Q: What is the target here, and where does the binder sit on it?
Target: MDNSQTHMADSNKLVIQLRIGSQMHTISVQRSQEEIYRKAAKLINDKLGRYAQTYPNQTIEKYMSISILDFAVQALQLEQVQNTAPFVASMEALTSEIEDTLKKEDD
Starting antibody, heavy then light variable domain: VH: EVQLQESGPSLVKPSQTLSLTCSVTGDSITSGEWSWIRKFPGNKLEYMGYISSSGYTYYHPSLKSRISITRDTSKNQHYLQLSSVTTEDTATYYCANGFLQYWGEGTLVTVSA VL: DIVLTQSPATLSVTPGDSVSLSCRASQSVFEALHWYQQKSHESPRLLIKYVKHSVSGIPSRFSGSGSGTDFTLSINSVETEDFGMYFCQQDFTDPITFGGGTKLEIK

A model of the two together, with the target as the first chain:
Amino acid sequence: MDNSQTHMADSNKLVIQLRIGSQMHTISVQRSQEEIYRKAAKLINDKLGRYAQTYPNQTIEKYMSISILDFAVQALQLEQVQNTAPFVASMEALTSEIEDTLKKEDD
Amino acid sequence: EVQLQESGPSLVKPSQTLSLTCSVTGDSITSGEWSWIRKFPGNKLEYMGYISSSGYTYYHPSLKSRISITRDTSKNQHYLQLSSVTTEDTATYYCANGFLQYWGEGTLVTVSA
Amino acid sequence: DIVLTQSPATLSVTPGDSVSLSCRASQSVFEALHWYQQKSHESPRLLIKYVKHSVSGIPSRFSGSGSGTDFTLSINSVETEDFGMYFCQQDFTDPITFGGGTKLEIK
Repeated sequence: MDNSQTHMADSNKLVIQLRIGSQMHTISVQRSQEEIYRKAAKLINDKLGRYAQTYPNQTIEKYMSISILDFAVQALQLEQVQNTAPFVASMEALTSEIEDTLKKEDD
Repeated sequence: EVQLQESGPSLVKPSQTLSLTCSVTGDSITSGEWSWIRKFPGNKLEYMGYISSSGYTYYHPSLKSRISITRDTSKNQHYLQLSSVTTEDTATYYCANGFLQYWGEGTLVTVSA
Repeated sequence: DIVLTQSPATLSVTPGDSVSLSCRASQSVFEALHWYQQKSHESPRLLIKYVKHSVSGIPSRFSGSGSGTDFTLSINSVETEDFGMYFCQQDFTDPITFGGGTKLEIK
């Protein structure tokens, strides 16, 4: 009987409040994730502040939309990097085939 | 109702460590954030840092090398330590909740030889 | 750090006057700006949250306005208990910062 899993599940959840723009958000997160959620909220607010400095007199909806677009582009770029693994595997297979061919010629 | 009370020495010598306790009643310190703020002579307020529900701490960059905020959840208390104090650390020290709605009464700490 | 500049530093008035206290932020804090009163030998007291939203127990003669970088606390018909220090505070981004204060004093 594993009492540690039951205890860990109950103690690993936290309810935190994050400020994003002028809005407070109450969310439940894993204890191990609290830091990254707080850093993300800070990153969003820093971006909103920079957009407001560069393009003053816009609505907060506009600043949020631009920020969401920027983060979405970054996420797609990171996904694109992760999706190069099949290409690398194909190149490795081709390299091995070339090396086998070269060994046959040396014999 | 949430109530906060600071306690600790009112006089600290230069180069020593300032240590203060905040006792909280009416709420658990394992919920939300709990802050320290100080007010210098001349009415300048400085936010020093907080401790969160999980024990995560944030410190003002100017204090980061000298400050520590800790807690004892069984006593419902959180603590401020500020090392290597100088006369420039003379101030009234307050504890507060994370949204700075509930404040302690404040305690004057004088740093003097 | 976001600098909050309050003006005037001192405001001398007669009870019954209406007054405005200014807070200017070095960059946009959107609506994450709050006002506090501190009387002699007392702790700060939250007067107005999020620019203009009332706080329970605070007289209706206190009101706030503004957005972005320019904010105002208004006191309609100052009463004798209103004399003291007034601070603005932002929590849009870390570190949380306070303005230098306006002292409201009797003329």

A: The target is ZapA from Bacteroidales, a bacterial cell division protein that associates with FtsZ. The binder is an antibody Fv; H: marks its heavy chain, L: its light chain, and each is numbered sequentially. The structures are modelled and the binding effects estimated from them; nothing here has been tested at the bench.

The site combines helix residues, from Arg31 to Tyr63, with a strand and loop patch around Arg19, Gly21, Ser22 and Met24. It is rich in charge: Arg19, Arg31, Arg38 and Lys42 are positive, Glu34, Glu35 and Asp46 negative. In the starting model, the heavy chain covers Arg31 to Arg38. The light chain reaches Arg19, Lys42, Asn45 and Asp46, and tucks L:Phe30 against Leu48, Ala52, Ile60 and Tyr63.

Q: Start with H:Glu33→Trp in CDR-H1 together with H:Ser52→Glu in CDR-H2. If this double variant were made, would it lose grip on the target?

A: Yes, its grip is predicted to loosen, so the starting design remains the current lead. There, H:Glu33 forms a salt bridge with target Arg38, and H:Ser52 hydrogen-bonds to target Glu34. The variant's model gives no reliable placement for the new side chains. Charge is a plausible reason: Trp cannot pair with Arg38, and a Glu at 52 would bring a negative charge towards Glu34. The round cannot separate the two.

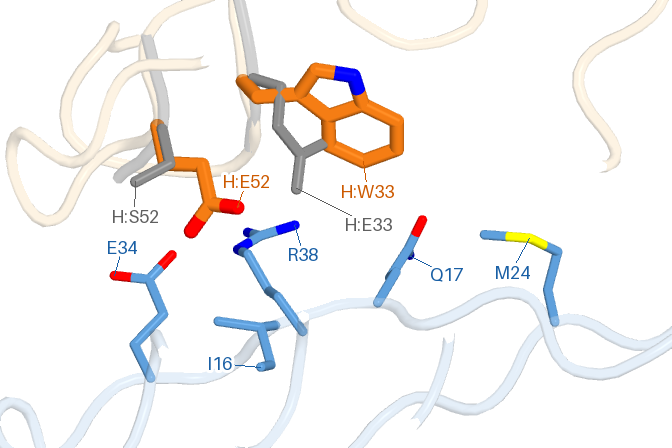
H:Glu33→Trp and H:Ser52→Glu laid onto the earlier design's pose, old side chains gray, new ones orange, and target residues including Glu34 and Arg38 blue. The close-ups each come from a single predicted structure, whose polar contacts are dashed; the text counts only contacts that most of the models share.

Q: Next is L:Phe92→Asn in CDR-L3. Quick one: does it make the binder bind the target better?

A: No, binding is predicted to stay about the same, and the lead is unchanged. L:Phe92 packs on target Gly21, Asn45 and Gly49, and its backbone hydrogen-bonds to Asn45. Asn92 keeps only the Asn45 packing, but its polar side chain hydrogen-bonds to Arg19 and to the backbone of Asn45. The new polar contacts may offset the lost aromatic packing.

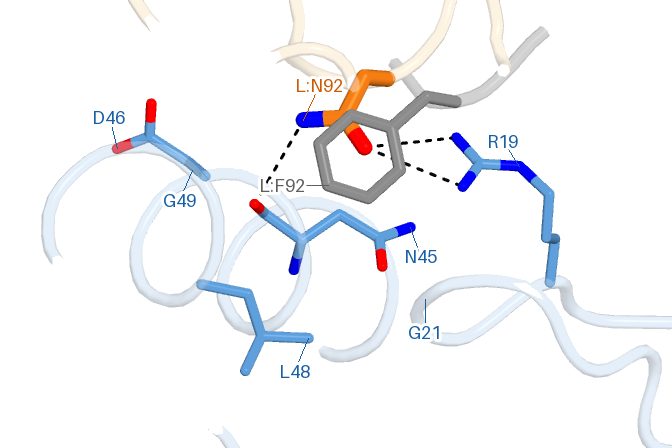
L:Phe92→Asn beside target Arg19, Gly21, Asn45 and Gly49.

Q: L:Asp94→Glu, also in CDR-L3, keeps the charge and lengthens the side chain. Is complex formation favoured or disfavoured?

A: Neither; formation is predicted to be unaffected, and the lead stands. L:Asp94 packs on target Lys42 and forms a salt bridge with it, while the modelled Glu94 only grazes that lysine. The salt bridge may therefore contribute little to the predicted binding.

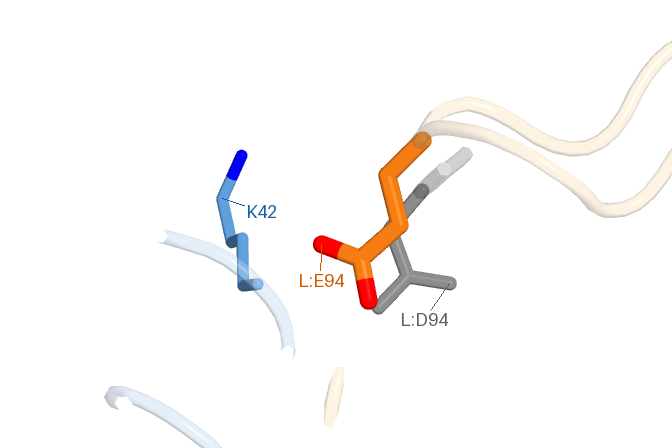
L:Asp94→Glu beside target Lys42.

Q: Now H:Tyr56→Leu in CDR-H2 with L:Ala32→Asp in CDR-L1. True or false: this variant would outperform the current lead in binding the target.

A: False, it is predicted to underperform by a wide margin, and neither substitution is kept. H:Tyr56 lies against target Glu35 and Arg38, while L:Ala32 makes only slight contact with Ser22. The variant's pose is too uncertain to show what replaces those contacts. Leu is greasy but lacks the aromatic ring and hydroxyl of Tyr, which may suit this charged surface less well. How much Asp32 contributes is unknown.

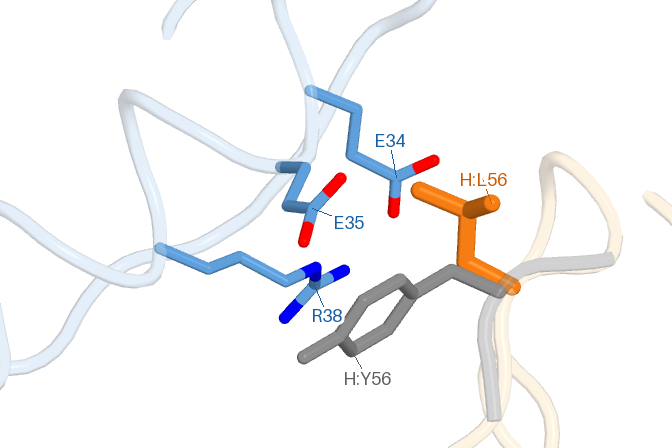
H:Tyr56→Leu laid onto the earlier design's pose, beside target Glu34, Glu35 and Arg38.

Q: Consider H:Tyr50→Phe in CDR-H2 plus L:Phe92→Gly in CDR-L3. Would this pair lose its grip?

A: Yes, its grip is predicted to loosen greatly, so the lead stays put. H:Tyr50 has only a light touch on target Arg38, whereas L:Phe92 packs on Gly21, Asn45 and Gly49. Gly has no side chain to fill that space, a likely source of trouble, but the pair alone cannot prove it, and the modelled pose is unreliable.

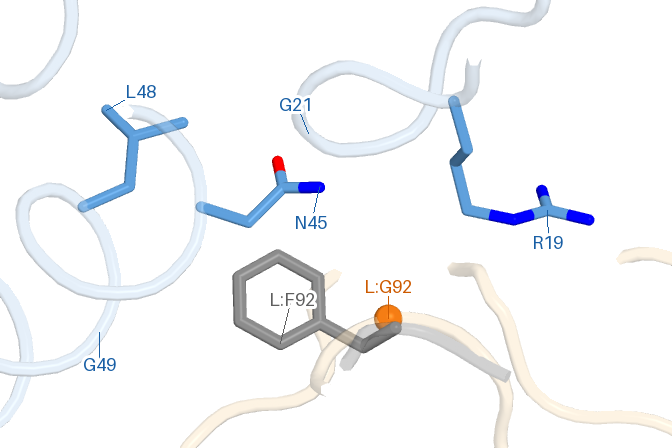
L:Phe92→Gly beside target Arg19, Gly21, Asn45, Leu48 and Gly49.

Q: Take H:Tyr50→Phe by itself, then. Does it make the binder bind better?

A: No, binding is predicted to stay about the same, and the lead does not change. Phe50 packs on target Arg38, where Tyr50 made only slight contact. The ring is retained and only the hydroxyl goes, which may be why little changes. The previous round's large predicted loss therefore points to L:Phe92→Gly, alone or in combination.

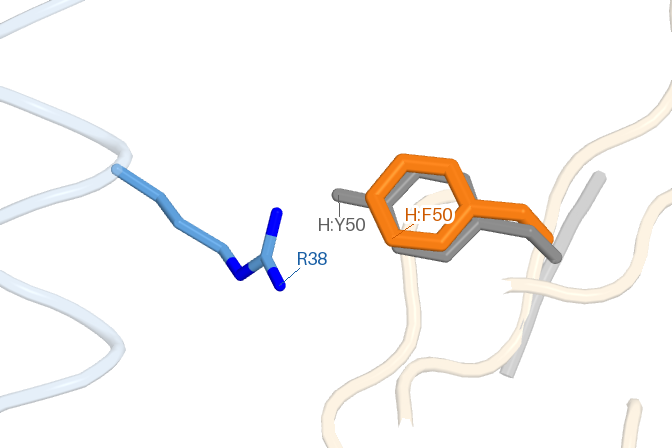
H:Tyr50→Phe beside target Arg38.

Q: On the light chain, combine L:Phe30→Pro in CDR-L1 with L:Tyr50→Ser in CDR-L2. Is complex formation favoured or disfavoured?

A: Disfavoured, and strongly so by prediction; the lead holds. L:Phe30 packs on target Leu48, Ala52, Ile60 and Tyr63, while L:Tyr50 makes slight contact with Arg19, Ser22 and Met24. No trustworthy pose emerges for the variant. Pro is smaller than Phe and has no aromatic ring to fill the largely nonpolar pocket, a probable weakness, though Ser50 may share the blame.

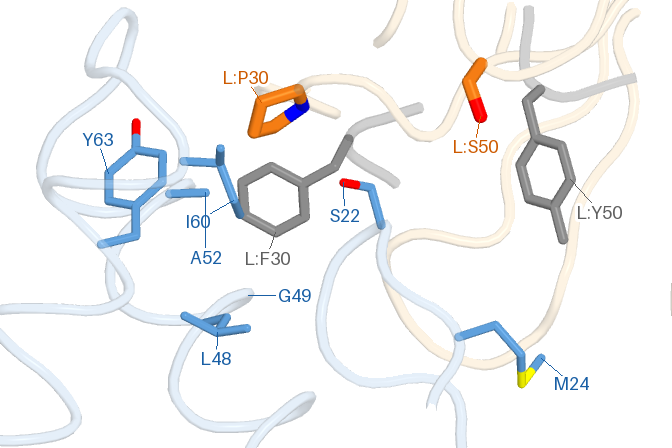
L:Phe30→Pro and L:Tyr50→Ser near target Ser22, Met24, Leu48, Ala52, Ile60 and Tyr63.

Q: What about L:Tyr50→Glu alone? True or false: it would outperform the current lead.

A: True, it is predicted to outperform it by a wide margin, and Glu50 is carried forward in a new lead. Tyr50 barely met target Arg19; Glu50 packs on it and forms a salt bridge. A negative charge facing a positive one is the natural explanation. L:Ala32 now packs on Arg19 too, and H:Tyr50 on Arg38, although L:Asp91 loses its backbone hydrogen bond to Arg19.

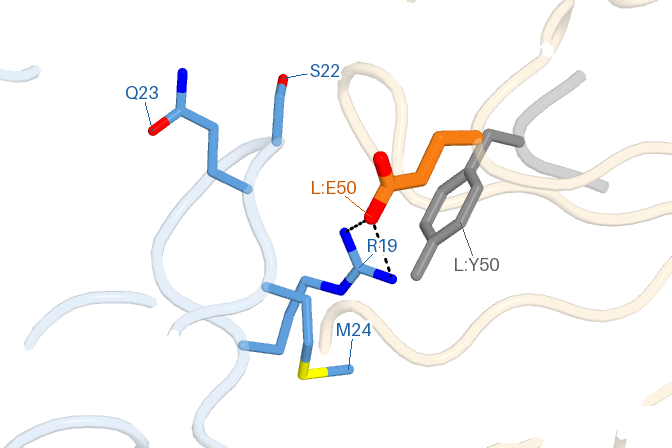
L:Tyr50→Glu beside target Arg19, Ser22, Gln23 and Met24.

Q: On that lead, try H:Ser53→Thr in CDR-H2 with L:Asp94→Glu. Would the variant lose its grip?

A: No, its grip is predicted to stay about the same, so neither substitution is adopted. H:Ser53 has faint contact with target Leu14 and Arg31, and Thr53 does no more. Glu94 hydrogen-bonds to Lys42 through its backbone, and L:Thr93 gains a hydrogen bond there, while H:Glu33 stops packing on Arg38. These small exchanges may simply cancel.

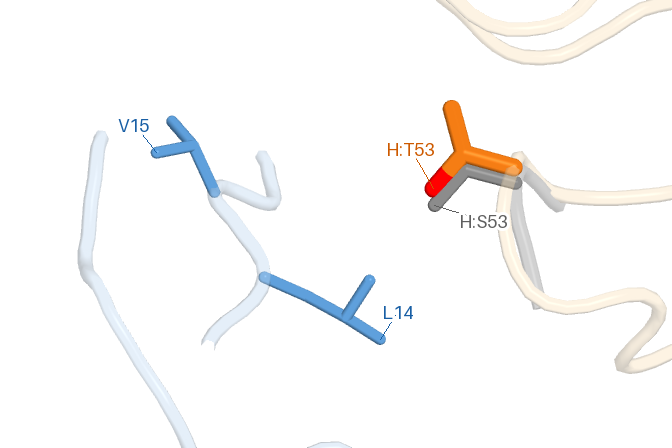
H:Ser53→Thr beside target Leu14 and Val15.

Q: Now H:Ser52→Gly with H:Tyr56→Arg, both in CDR-H2. Does that make the binder bind better?

A: No, it is predicted to bind far worse, and the lead is retained. Gly52 loses the hydrogen bond that Ser52 made to target Glu34. Arg56 gains a salt bridge with Glu35 but no longer packs on Glu35 or Arg38. It also sits near Arg38 with the same charge, a likely penalty, though the two substitutions cannot be told apart.

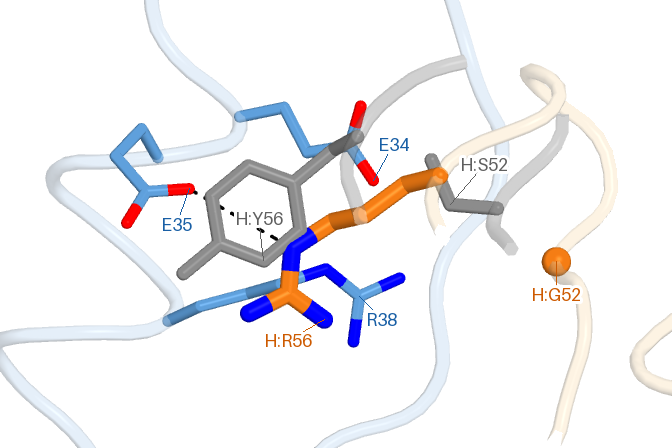
H:Ser52→Gly and H:Tyr56→Arg beside target Glu34, Glu35 and Arg38.

Q: H:Glu33→Asp in CDR-H1 shortens an acid. Is complex formation favoured or disfavoured?

A: Neither; formation is predicted to be essentially unaffected, and Glu33 stays in the lead. Asp33 keeps the salt bridge with target Arg38 but loses the packing on it, and lies near the like-charged Glu34. Keeping the charge pair probably accounts for the tie.

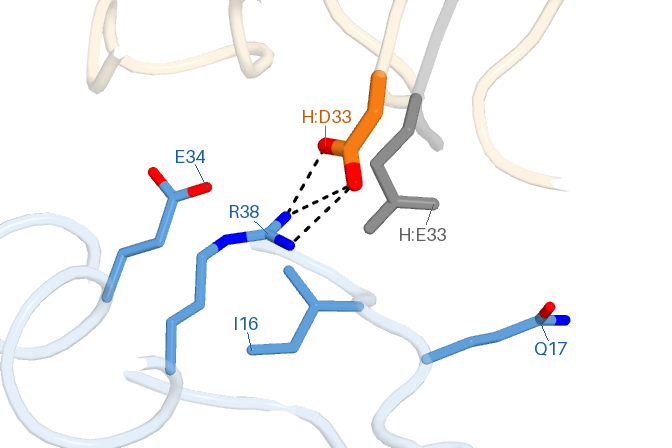
H:Glu33→Asp beside target Ile16, Gln17, Glu34 and Arg38.

Q: H:Ser54→Asp puts a negative charge in CDR-H2. True or false: it would outperform the current lead.

A: False, it is predicted to underperform, and Ser54 remains. Ser54 packs on target Leu14 and Arg31 and hydrogen-bonds to Glu34. Asp54 keeps the packing and gains a salt bridge with Arg31, but gives up that hydrogen bond. Repulsion from nearby Glu34 may outweigh the new attraction.

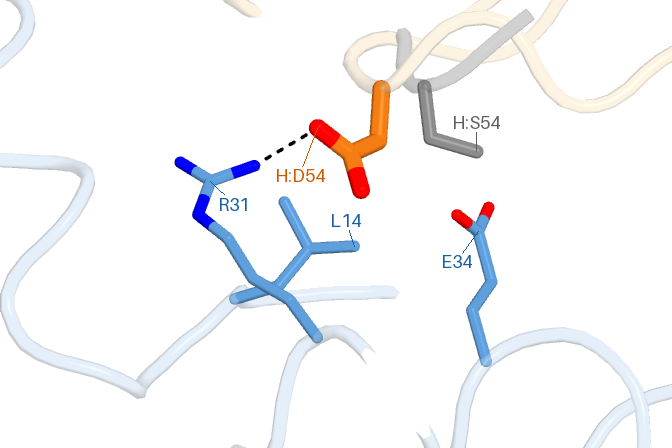
H:Ser54→Asp beside target Leu14, Arg31 and Glu34.

Q: Pair H:Glu33→Asp with H:Phe99→Leu in CDR-H3. Would this variant lose its grip?

A: No, its grip is predicted to tighten, and both substitutions enter the new lead. Asp33 again keeps the salt bridge with target Arg38. Leu99 still packs on Gln17 but gives up Met24. Since Asp33 alone was predicted to tie on the same background, the gain points to Leu99 or to the combination. The contacts do not explain it.

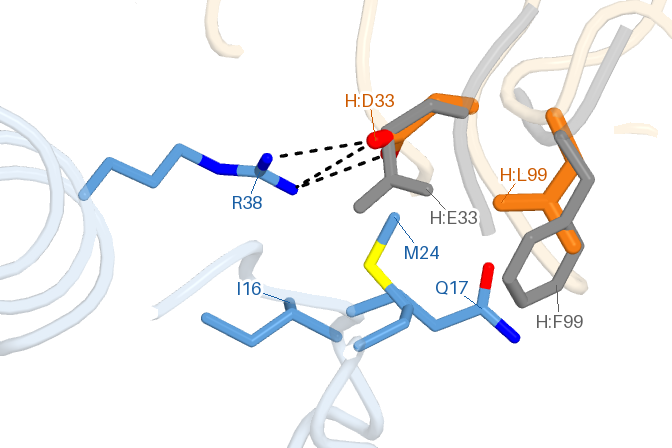
H:Glu33→Asp and H:Phe99→Leu beside target Ile16, Gln17, Met24 and Arg38.

Q: Back in CDR-H2, combine H:Ser54→Thr with H:Tyr56→His. Does it make the binder bind better?

A: No, it is predicted to bind worse, and the lead is unchanged. Thr54 preserves Ser54's packing on target Leu14 and Arg31 and its hydrogen bond to Glu34. Tyr56 packs on Glu34, Glu35 and Arg38, but His56 merely brushes Glu35, and H:Tyr50 loses its contacts with Arg38. The smaller ring at 56 is the likelier weak point, though the pair leaves this unproven.

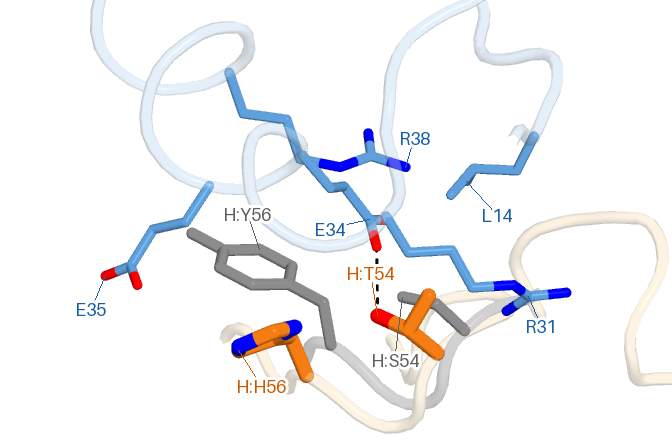
H:Ser54→Thr and H:Tyr56→His beside target Leu14, Arg31, Glu34, Glu35 and Arg38.

Q: L:Thr93→Arg places a long, positive side chain in CDR-L3. Is complex formation favoured or disfavoured?

A: Favoured, by prediction, and Arg93 joins the lead. Thr93 had only slight contact with target Asp46. Arg93 packs on Asn45 and Asp46 and forms a salt bridge with Asp46. That charge pairing plausibly outweighs the nearby like charge of Arg50.

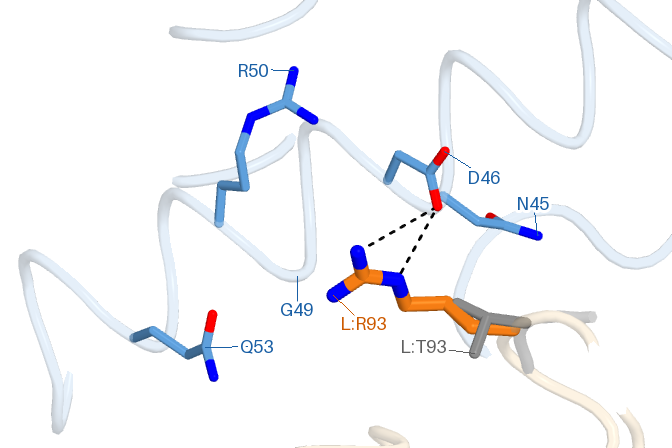
L:Thr93→Arg beside target Asn45, Asp46, Gly49, Arg50 and Gln53.

Q: Which design is the overall best, and how does it compare with the start?

A: It is the lead from that round, carrying H:Glu33→Asp, H:Phe99→Leu, L:Tyr50→Glu and L:Thr93→Arg. It is predicted to bind far better than the starting design.
Final antibody, heavy then light variable domain: VH: EVQLQESGPSLVKPSQTLSLTCSVTGDSITSGDWSWIRKFPGNKLEYMGYISSSGYTYYHPSLKSRISITRDTSKNQHYLQLSSVTTEDTATYYCANGLLQYWGEGTLVTVSA VL: DIVLTQSPATLSVTPGDSVSLSCRASQSVFEALHWYQQKSHESPRLLIKEVKHSVSGIPSRFSGSGSGTDFTLSINSVETEDFGMYFCQQDFRDPITFGGGTKLEIK

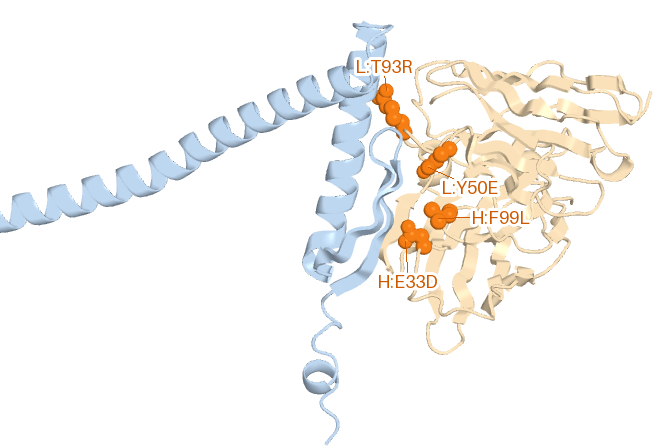
The whole final complex, target pale blue and binder pale orange, with the side chains that differ from the start as orange spheres.

Q: What does this target want from a binder?

A: Above all, the predictions favour matching its charges. Target Arg19 calls for an acid at L:50, beside L:Asp91, and Asp46 for a positive residue at L:93. Arg38 suits an acid at H:33, where Asp and Glu tie when compared directly. At L:94, facing Lys42, Asp and Glu also look interchangeable.

Near Glu34, the predictions favour a small, neutral, polar Ser at H:54 and warn against Asp. Ser also looks sensible at H:52, though both replacements there were tested only in losing pairs. Tyr seems best at H:56: Leu, Arg and His all came in pairs predicted to do worse. At H:50, Tyr and Phe serve equally well.

For the pocket around Leu48, Ile60 and Tyr63, Phe at L:30 is the safe choice, though Pro was tried only alongside another change. At L:92, Phe or Asn works in the predictions, while Gly probably leaves too little contact. Leu at H:99 is worth keeping, but its benefit is unexplained and was seen only together with Asp33.